Side-chain edits to a nanobody against a SirA family protein

The target was a SirA family protein from Sulfolobaceae: MSEEVDLTKQSGGCGANSPAVTLMKTWLEKGGNRNIKVVATPGVQVDQVEMWVAAMSEQGVKLIEKKIEDGKVVFTISLP

The starting nanobody, numbered sequentially rather than by an antibody scheme, was: QVQLQESGGGLVQPGGSLRLSCAASGFTYSLELMSWVRQAPGEGREWVSSIIALPGGTNYADSVKGRFTIARDNVKNTLYLLMDSLKSDDTAVYYCAKVELDLARYELHDYWGQGTQVTVSS

The predicted pose of the binder on its target:
């Protein structure tokens, strides 16, 4: 089964539930060398995912694909 | 406070080898990623390799695959980069980097060493 991180099902957008914390935990606890899908609500969540990818680009994280499905944004992100 | 200190850089001929070391000190409360990142003169930073504390947790940029090996000695708290078959394109300052997720404060922290120069000249 492919890894999918659905940010739209989390309450709040700060602390433990922020996109940055969620994505970093996913990477470091479950491993890299793979692509993951990230589902986000347009607006702040999308901005925060894009900011996280940009911040982690020096660590090898890459945005592979960004598309819209059912009014949500689905990212495919490469984790090294 | 986390501190990172690189060593082992120097001047080598093409085809040569070097081993870089990064001594890490300070407390770690969190999940971590360690990596090597290099910067050639006039260029931006280029990710080289990374390691996380999981089986198969190493990865490499395509430009160094098969030539470079990253390793971590958890007893000595030291990160290594073994570089073989060096090319002139590998000339750069090599930085050791650590990114931590602080699970108590939900904060990302990044730490960088001062860099060590690797020069590959014909």
């Amino acid at each position: 089964m492919s890894e999918e991180v659905d940010l739209t099902k989390q309450s709040g957008g700060c602390g433990a539930n922020s996109p940055a914390v969620t994505l970093m935990k996913t990477w470091l606890e479950k491993g890299g060398n793979r692509n993951i899908k990230v589902v986000a609500t347009p607006g702040v969540q999308v901005d925060q995912v894009e900011m996280w990818v940009a911040a982690m680009s020096e660590q090898g994280v890459k945005l592979i694909e960004k598309k819209i499905e059912d009014g949500k944004v689905v990212f495919t992100i490469s984790l090294p | 406070q986390v501190q990172l200190q690189e060593s082992g850089g120097g001047l080598v001929q093409p085809g040569g080898s070097l081993r870089l070391s990064c001594a890490a000190s300070g407390f770690t409360y969190s999940l971590e990623l360690m990596s090597w990142v290099r910067q050639a003169p006039g260029e931006g930073r280029e990710w080289v390799s990374s390691i996380i504390a999981l089986p198969g947790g190493t990865n490499y940029a395509d430009s160094v695959k098969g030539r470079f090996t990253i390793a971590r000695d958890n007893v000595k708290n030291t990160l290594y980069l073994l570089m073989d078959s060096l090319k002139s394109d590998d000339t750069a300052v090599y930085y050791c980097a650590k990114v931590e997720l602080d699970l108590a404060r939900y904060e990302l922290h990044d730490y960088w060493g001062q860099g060590t120069q690797v020069t590959v000249s014909s």

Every structure and outcome here reflects a computational prediction of the interface, and none was measured in a laboratory.

The first variant, with asparagine in place of Pro55 in CDR2, was predicted to perform better against the target than the starting design. The proline had made no steady contact, whereas the asparagine grazed target Glu29, Lys30 and Gly31. Binder Leu54 shifted from target Lys30 to Glu29, so the benefit may have come from a less constrained loop. This variant became the running best.

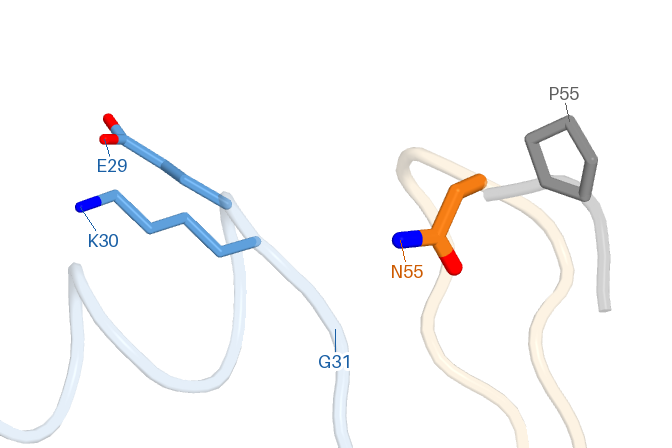
Asparagine (orange) in place of Pro55 (gray) near target Glu29, Lys30 and Gly31 (blue), with the old binder laid onto the new pose. Throughout, dashed lines are the polar contacts of just the one model drawn; the description keeps to bonds found in a majority of the models.

Given histidine in place of Ser35 in CDR1 and lysine in place of Leu108 in CDR3, predicted binding dropped sharply. The serine had hydrogen-bonded to target Gln59, and the leucine had rested against target Ala20 and Met24. The variant could not be placed reliably. Crowding a polar contact and burying a charge were both plausible causes.

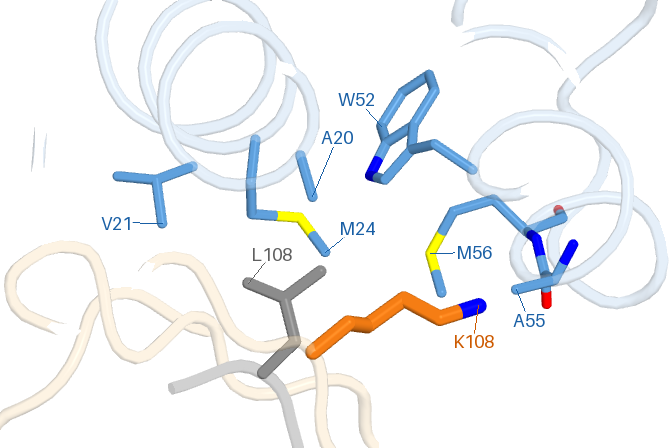
Lysine in place of Leu108, overlaid on the earlier pose near target Ala20, Val21 and Met24.

Glutamine in place of Tyr106 in CDR3 was judged neutral for predicted binding. The tyrosine had lain across target Gly15, Ala16 and Val21. Glutamine kept the valine contact and formed a hydrogen bond to target Asn17, which perhaps offset the lost ring packing. The running best kept its tyrosine.

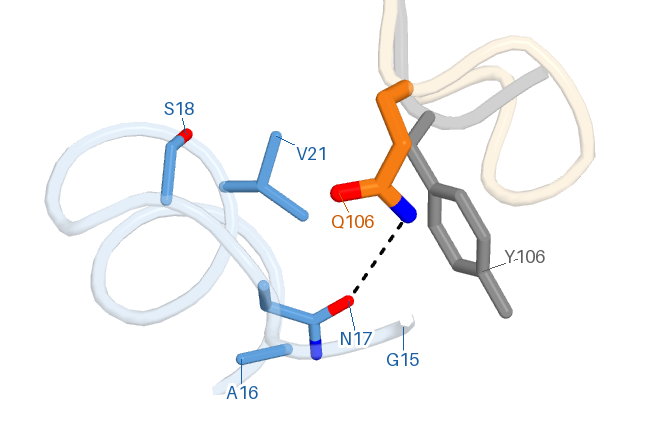
Glutamine in place of Tyr106, with target Gly15, Ala16, Asn17 and Val21.

With tryptophan in place of Leu31 in CDR1, the nanobody was expected to be a poorer binder. Both side chains met target Lys25, Leu28 and Glu29, so the larger ring found no new partner. Meanwhile binder Leu33 lost its contact with target Leu28, suggesting that the bulk disturbed neighbouring packing.

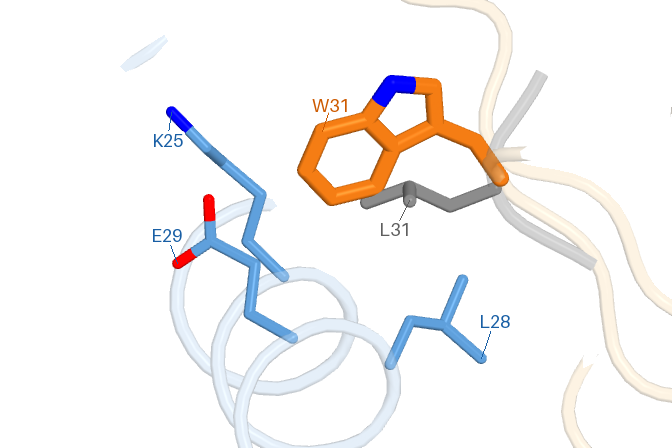
Tryptophan in place of Leu31, with target Lys25, Leu28 and Glu29.

Glutamine in place of Asp110 in CDR3 came out as a predicted improvement on the running best. The aspartate had no stable partner on the target, while the longer, neutral amide hydrogen-bonded to target Gln59. That bond probably outweighed the loss of contact between binder Leu31 and target Lys25. The edit was carried forward alongside Asn55.

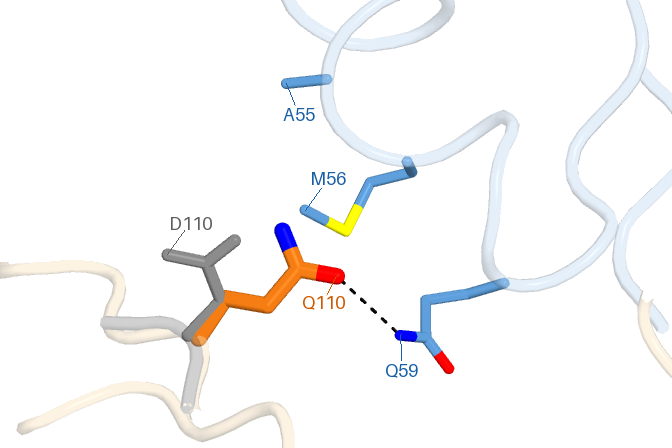
Glutamine in place of Asp110, with target Ala55, Met56 and Gln59.

The variant with aspartate in place of Leu101 in CDR3 was predicted to perform far worse than the running best. Leucine had nestled among Val21, Met24 and Lys25 on a target helix, and with aspartate no dependable binding arrangement emerged. A short carboxylate presumably covered this largely nonpolar patch poorly and was costly to strip of water.

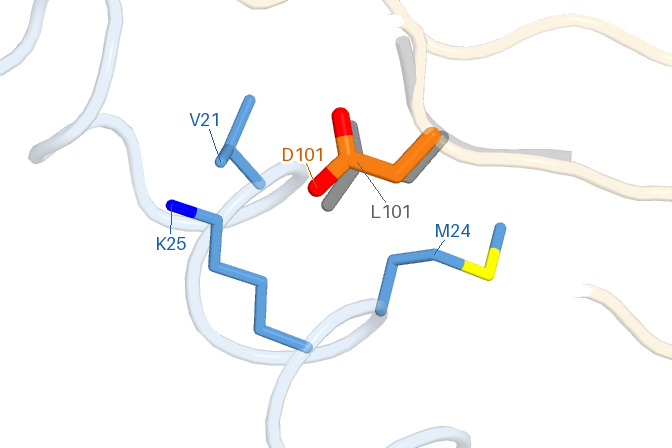
Aspartate in place of Leu101, with target Val21, Met24 and Lys25.

Modelled binding fell steeply with serine in place of Ala97 and tyrosine in place of Leu101, both in CDR3. Alanine had only brushed target Gln59; serine hydrogen-bonded to it, but binder Gln110 lost its own bond to that residue. Tyrosine retained target Val21 and Met24 but not Lys25. An ill-fitting ring, competition for the target glutamine, or both could have been responsible.

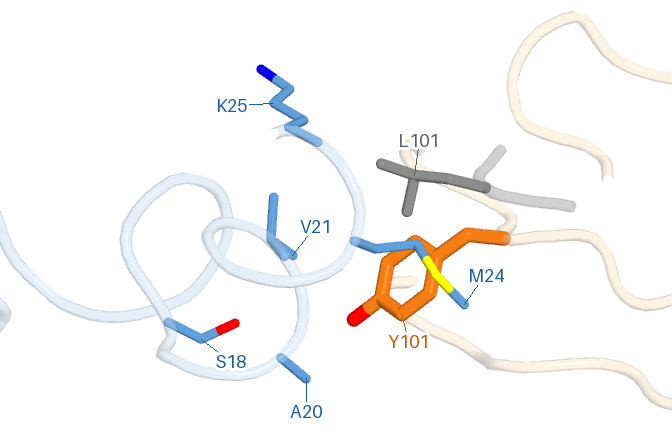
Tyrosine in place of Leu101, with target Ala20, Val21, Met24 and Lys25.

For isoleucine in place of Ser50 in CDR2, the predicted effect on binding was neutral. Serine had made glancing contact with target Gln59, whereas isoleucine sat against target Trp27 and Pro80. Binder Leu108 lost target Val21, but the contacts did not clearly explain why the new packing brought no gain. Serine stayed.

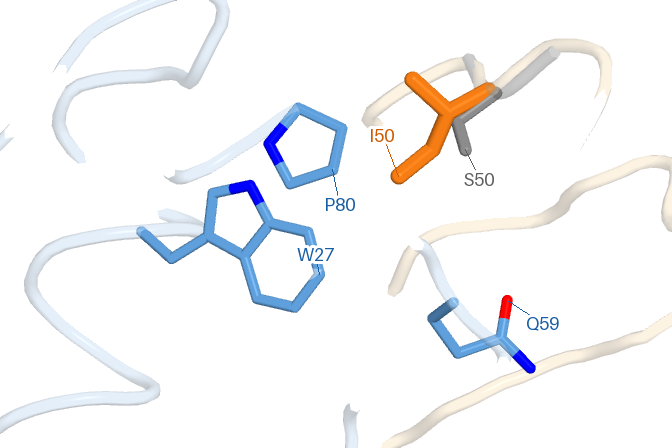
Isoleucine in place of Ser50, with target Trp27, Gln59 and Pro80.

With glutamine in place of Leu101, the nanobody was expected to be a much inferior binder. No trustworthy pose replaced the one in which leucine met target Val21, Met24 and Lys25. Since glutamine is uncharged, the trouble with aspartate probably went beyond charge to the loss of a well-fitted hydrocarbon side chain.

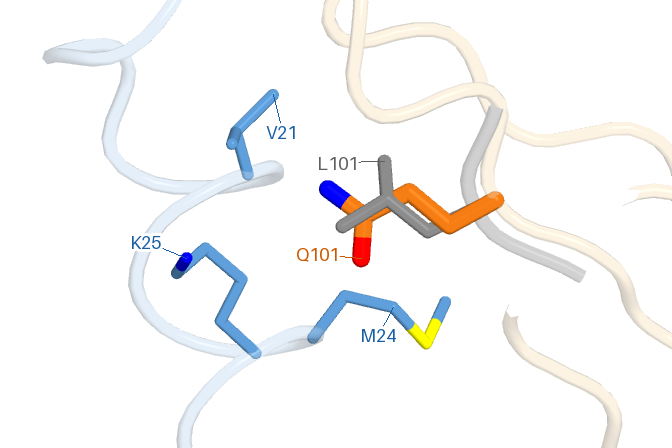
Glutamine in place of Leu101, overlaid on the earlier pose near target Val21, Met24 and Lys25.

Phenylalanine in place of Ile52 and histidine in place of Asn59, both in CDR2, amounted to no predicted change from the running best. Phenylalanine kept the isoleucine's contacts with target Leu28 and Gly31, adding Trp27 and Gly32. Histidine kept the asparagine's contacts with target Asn33 and Pro80, and also reached Gly32. This region seemed to accommodate rings without rewarding them, and neither edit was retained.

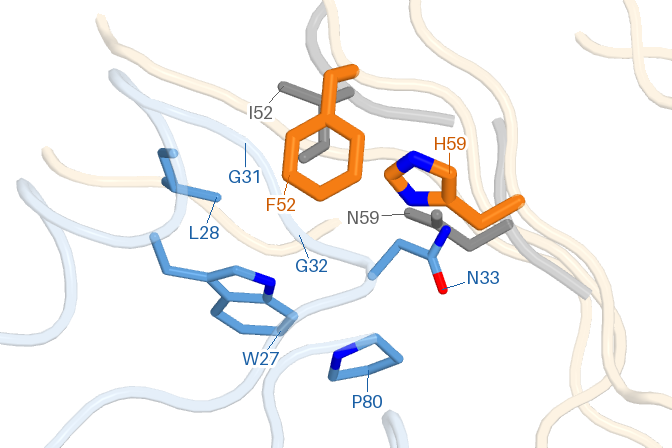
Phenylalanine in place of Ile52 and histidine in place of Asn59, with target Trp27, Leu28, Gly31, Gly32, Asn33 and Pro80.

The variant combining tryptophan in place of Leu33 in CDR1 with aspartate in place of Leu101 performed far worse than the running best in the prediction. Binder Leu33 had leaned on target Trp27 and Leu28, along the same helix that binder Leu101 engaged. The new complex was too uncertain to read. Aspartate alone had already caused a large loss, so little could be inferred about the tryptophan.

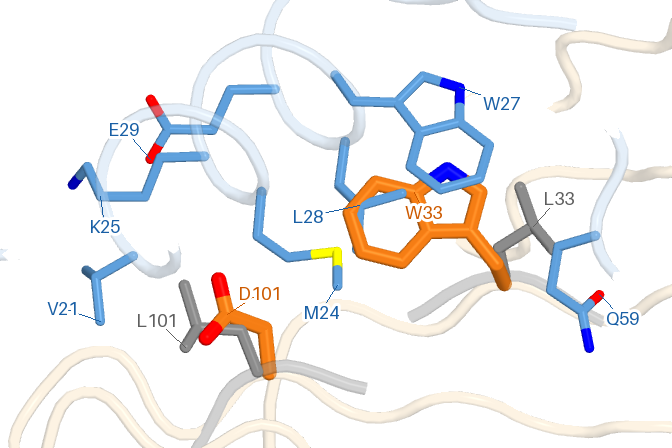
Tryptophan in place of Leu33 and aspartate in place of Leu101, overlaid on the earlier pose near target Val21, Met24, Trp27 and Leu28.

Given isoleucine in place of Leu101 and phenylalanine in place of Tyr106, computed binding dropped a long way. The original pair had spanned the target from Gly15 and Ala16 to Val21, Met24 and Lys25, but the variant found no convincing position. Both edits are chemically conservative. Because binder position 106 had tolerated glutamine, isoleucine's branching close to the backbone was the likelier cause, although that edit was not tested alone.

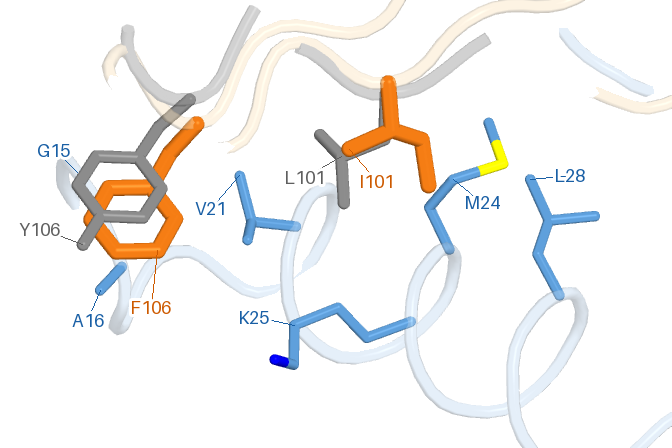
Isoleucine in place of Leu101 and phenylalanine in place of Tyr106, overlaid on the earlier pose near target Gly15, Ala16, Val21 and Met24.

Threonine in place of Leu101 was judged strongly unfavorable for predicted binding. Where leucine had fitted closely against target Val21, Met24 and Lys25, threonine only skimmed Val21, Met24 and Leu28. Taken with the other replacements, this suggested that the site depended on leucine's reach and shape as well as its hydrophobicity.

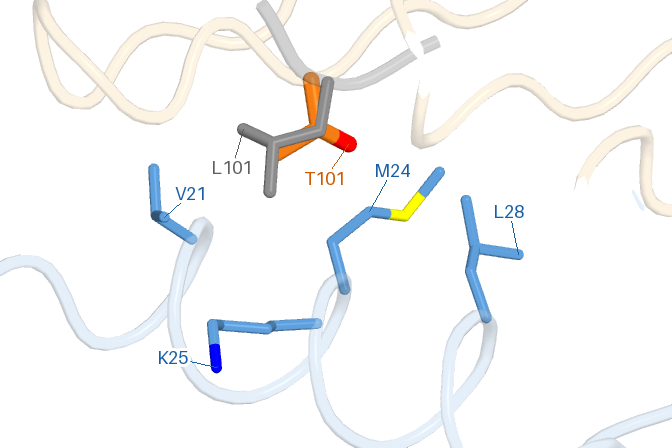
Threonine in place of Leu101, with target Val21, Met24, Lys25 and Leu28.

With threonine in place of Leu108, the nanobody was expected to be a far weaker binder. Leucine had covered target Ala20, Val21 and Met24, whereas threonine lay against target Met51 and Ala55. Binder Leu101 and Tyr106 both lost target Val21 too, so the leucine at 108 probably helped seat the surrounding CDR3 loop.

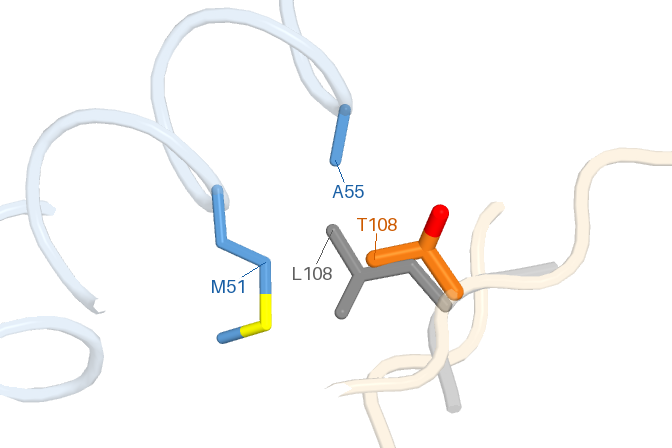
Threonine in place of Leu108 near target Met51 and Ala55, with the old binder laid onto the new pose.

Isoleucine in place of Val99 in CDR3 was a predicted step back from the running best. It preserved the valine's contacts with target Met56 and Gln59 and added Met24, while binder Leu108 lost target Val21. The extra carbon may have crowded a snug site, though the contacts alone did not establish that.

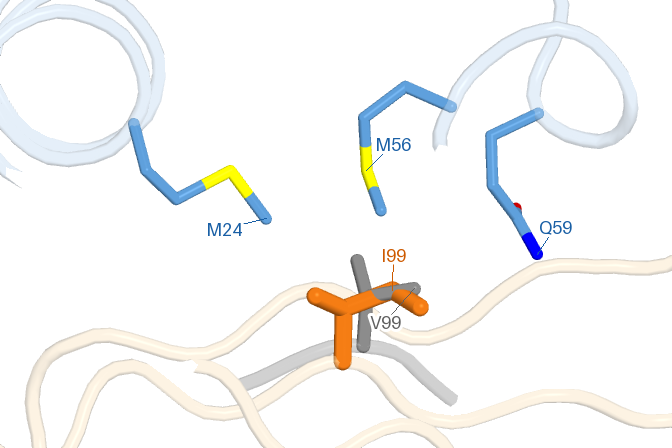
Isoleucine in place of Val99, with target Met24, Met56 and Gln59.

The variant with tyrosine in place of Glu32 in CDR1 and asparagine in place of Ser50 in CDR2 was predicted to outperform the running best. Tyrosine, like the glutamate, made only slight contact with target Leu28. Asparagine exchanged the serine's light touch on target Gln59 for a hydrogen bond to the backbone of target Pro80. That bond offered the more visible explanation, but removing the glutamate's charge could also have mattered, and neither edit was isolated. Both were carried forward.

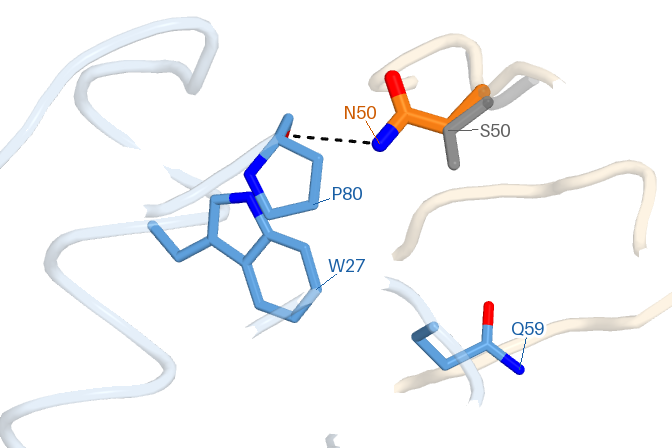
Asparagine in place of Ser50, with target Trp27, Gln59 and Pro80.

Predicted binding stayed level with tryptophan in place of Tyr106. Both rings lay against target Gly15, Ala16 and Val21, so the larger one apparently had little more to cover. Tyrosine was retained.

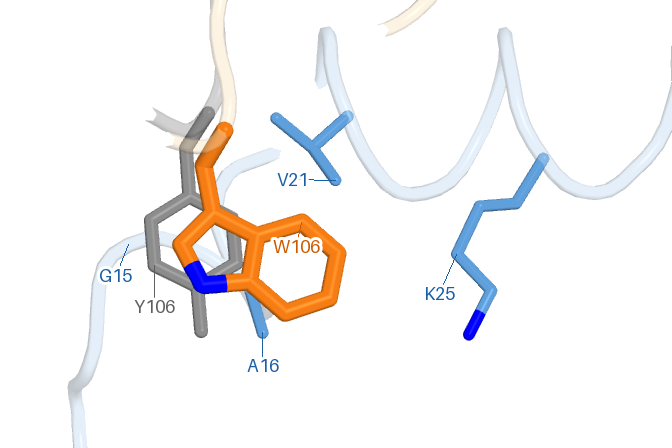
Tryptophan in place of Tyr106, with target Gly15, Ala16, Val21 and Lys25.

The best design overall carried tyrosine in place of Glu32, asparagine in place of both Ser50 and Pro55, and glutamine in place of Asp110. Its interface was modelled with confidence, and it was predicted to bind far better than the starting nanobody.

Its sequence was: QVQLQESGGGLVQPGGSLRLSCAASGFTYSLYLMSWVRQAPGEGREWVSNIIALNGGTNYADSVKGRFTIARDNVKNTLYLLMDSLKSDDTAVYYCAKVELDLARYELHQYWGQGTQVTVSS

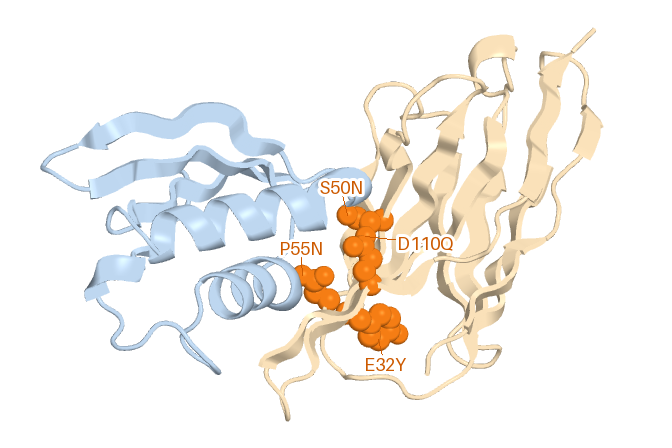
The whole final complex, with the target pale blue, the binder pale orange and the side chains that differ from the start as orange spheres.

Against this target, the predictions favored closely fitted aliphatic side chains along the target helix bearing Val21, Met24 and Leu28. Binder Leu101 and Leu108 mattered most clearly, since every variant that changed either fared far worse. Leucine suited binder position 31 better than tryptophan, and valine suited position 99 better than isoleucine. Around that core, the favored design used neutral polar groups: binder Ser35 and Gln110 hydrogen-bonded to target Gln59, Gln110 also reached the backbone of target Ala55, and binder Asn50, introduced together with Tyr32, bonded to the backbone of target Pro80. Asparagine was also preferred to proline at binder position 55.

Binder position 106 accepted tyrosine, tryptophan or glutamine, while rings at 52 and 59 and isoleucine at 50 added contact without predicted benefit. The predictions argued against putting charged or polar groups in the leucine core, altering its shape, or adding bulk where a smaller side chain already fitted.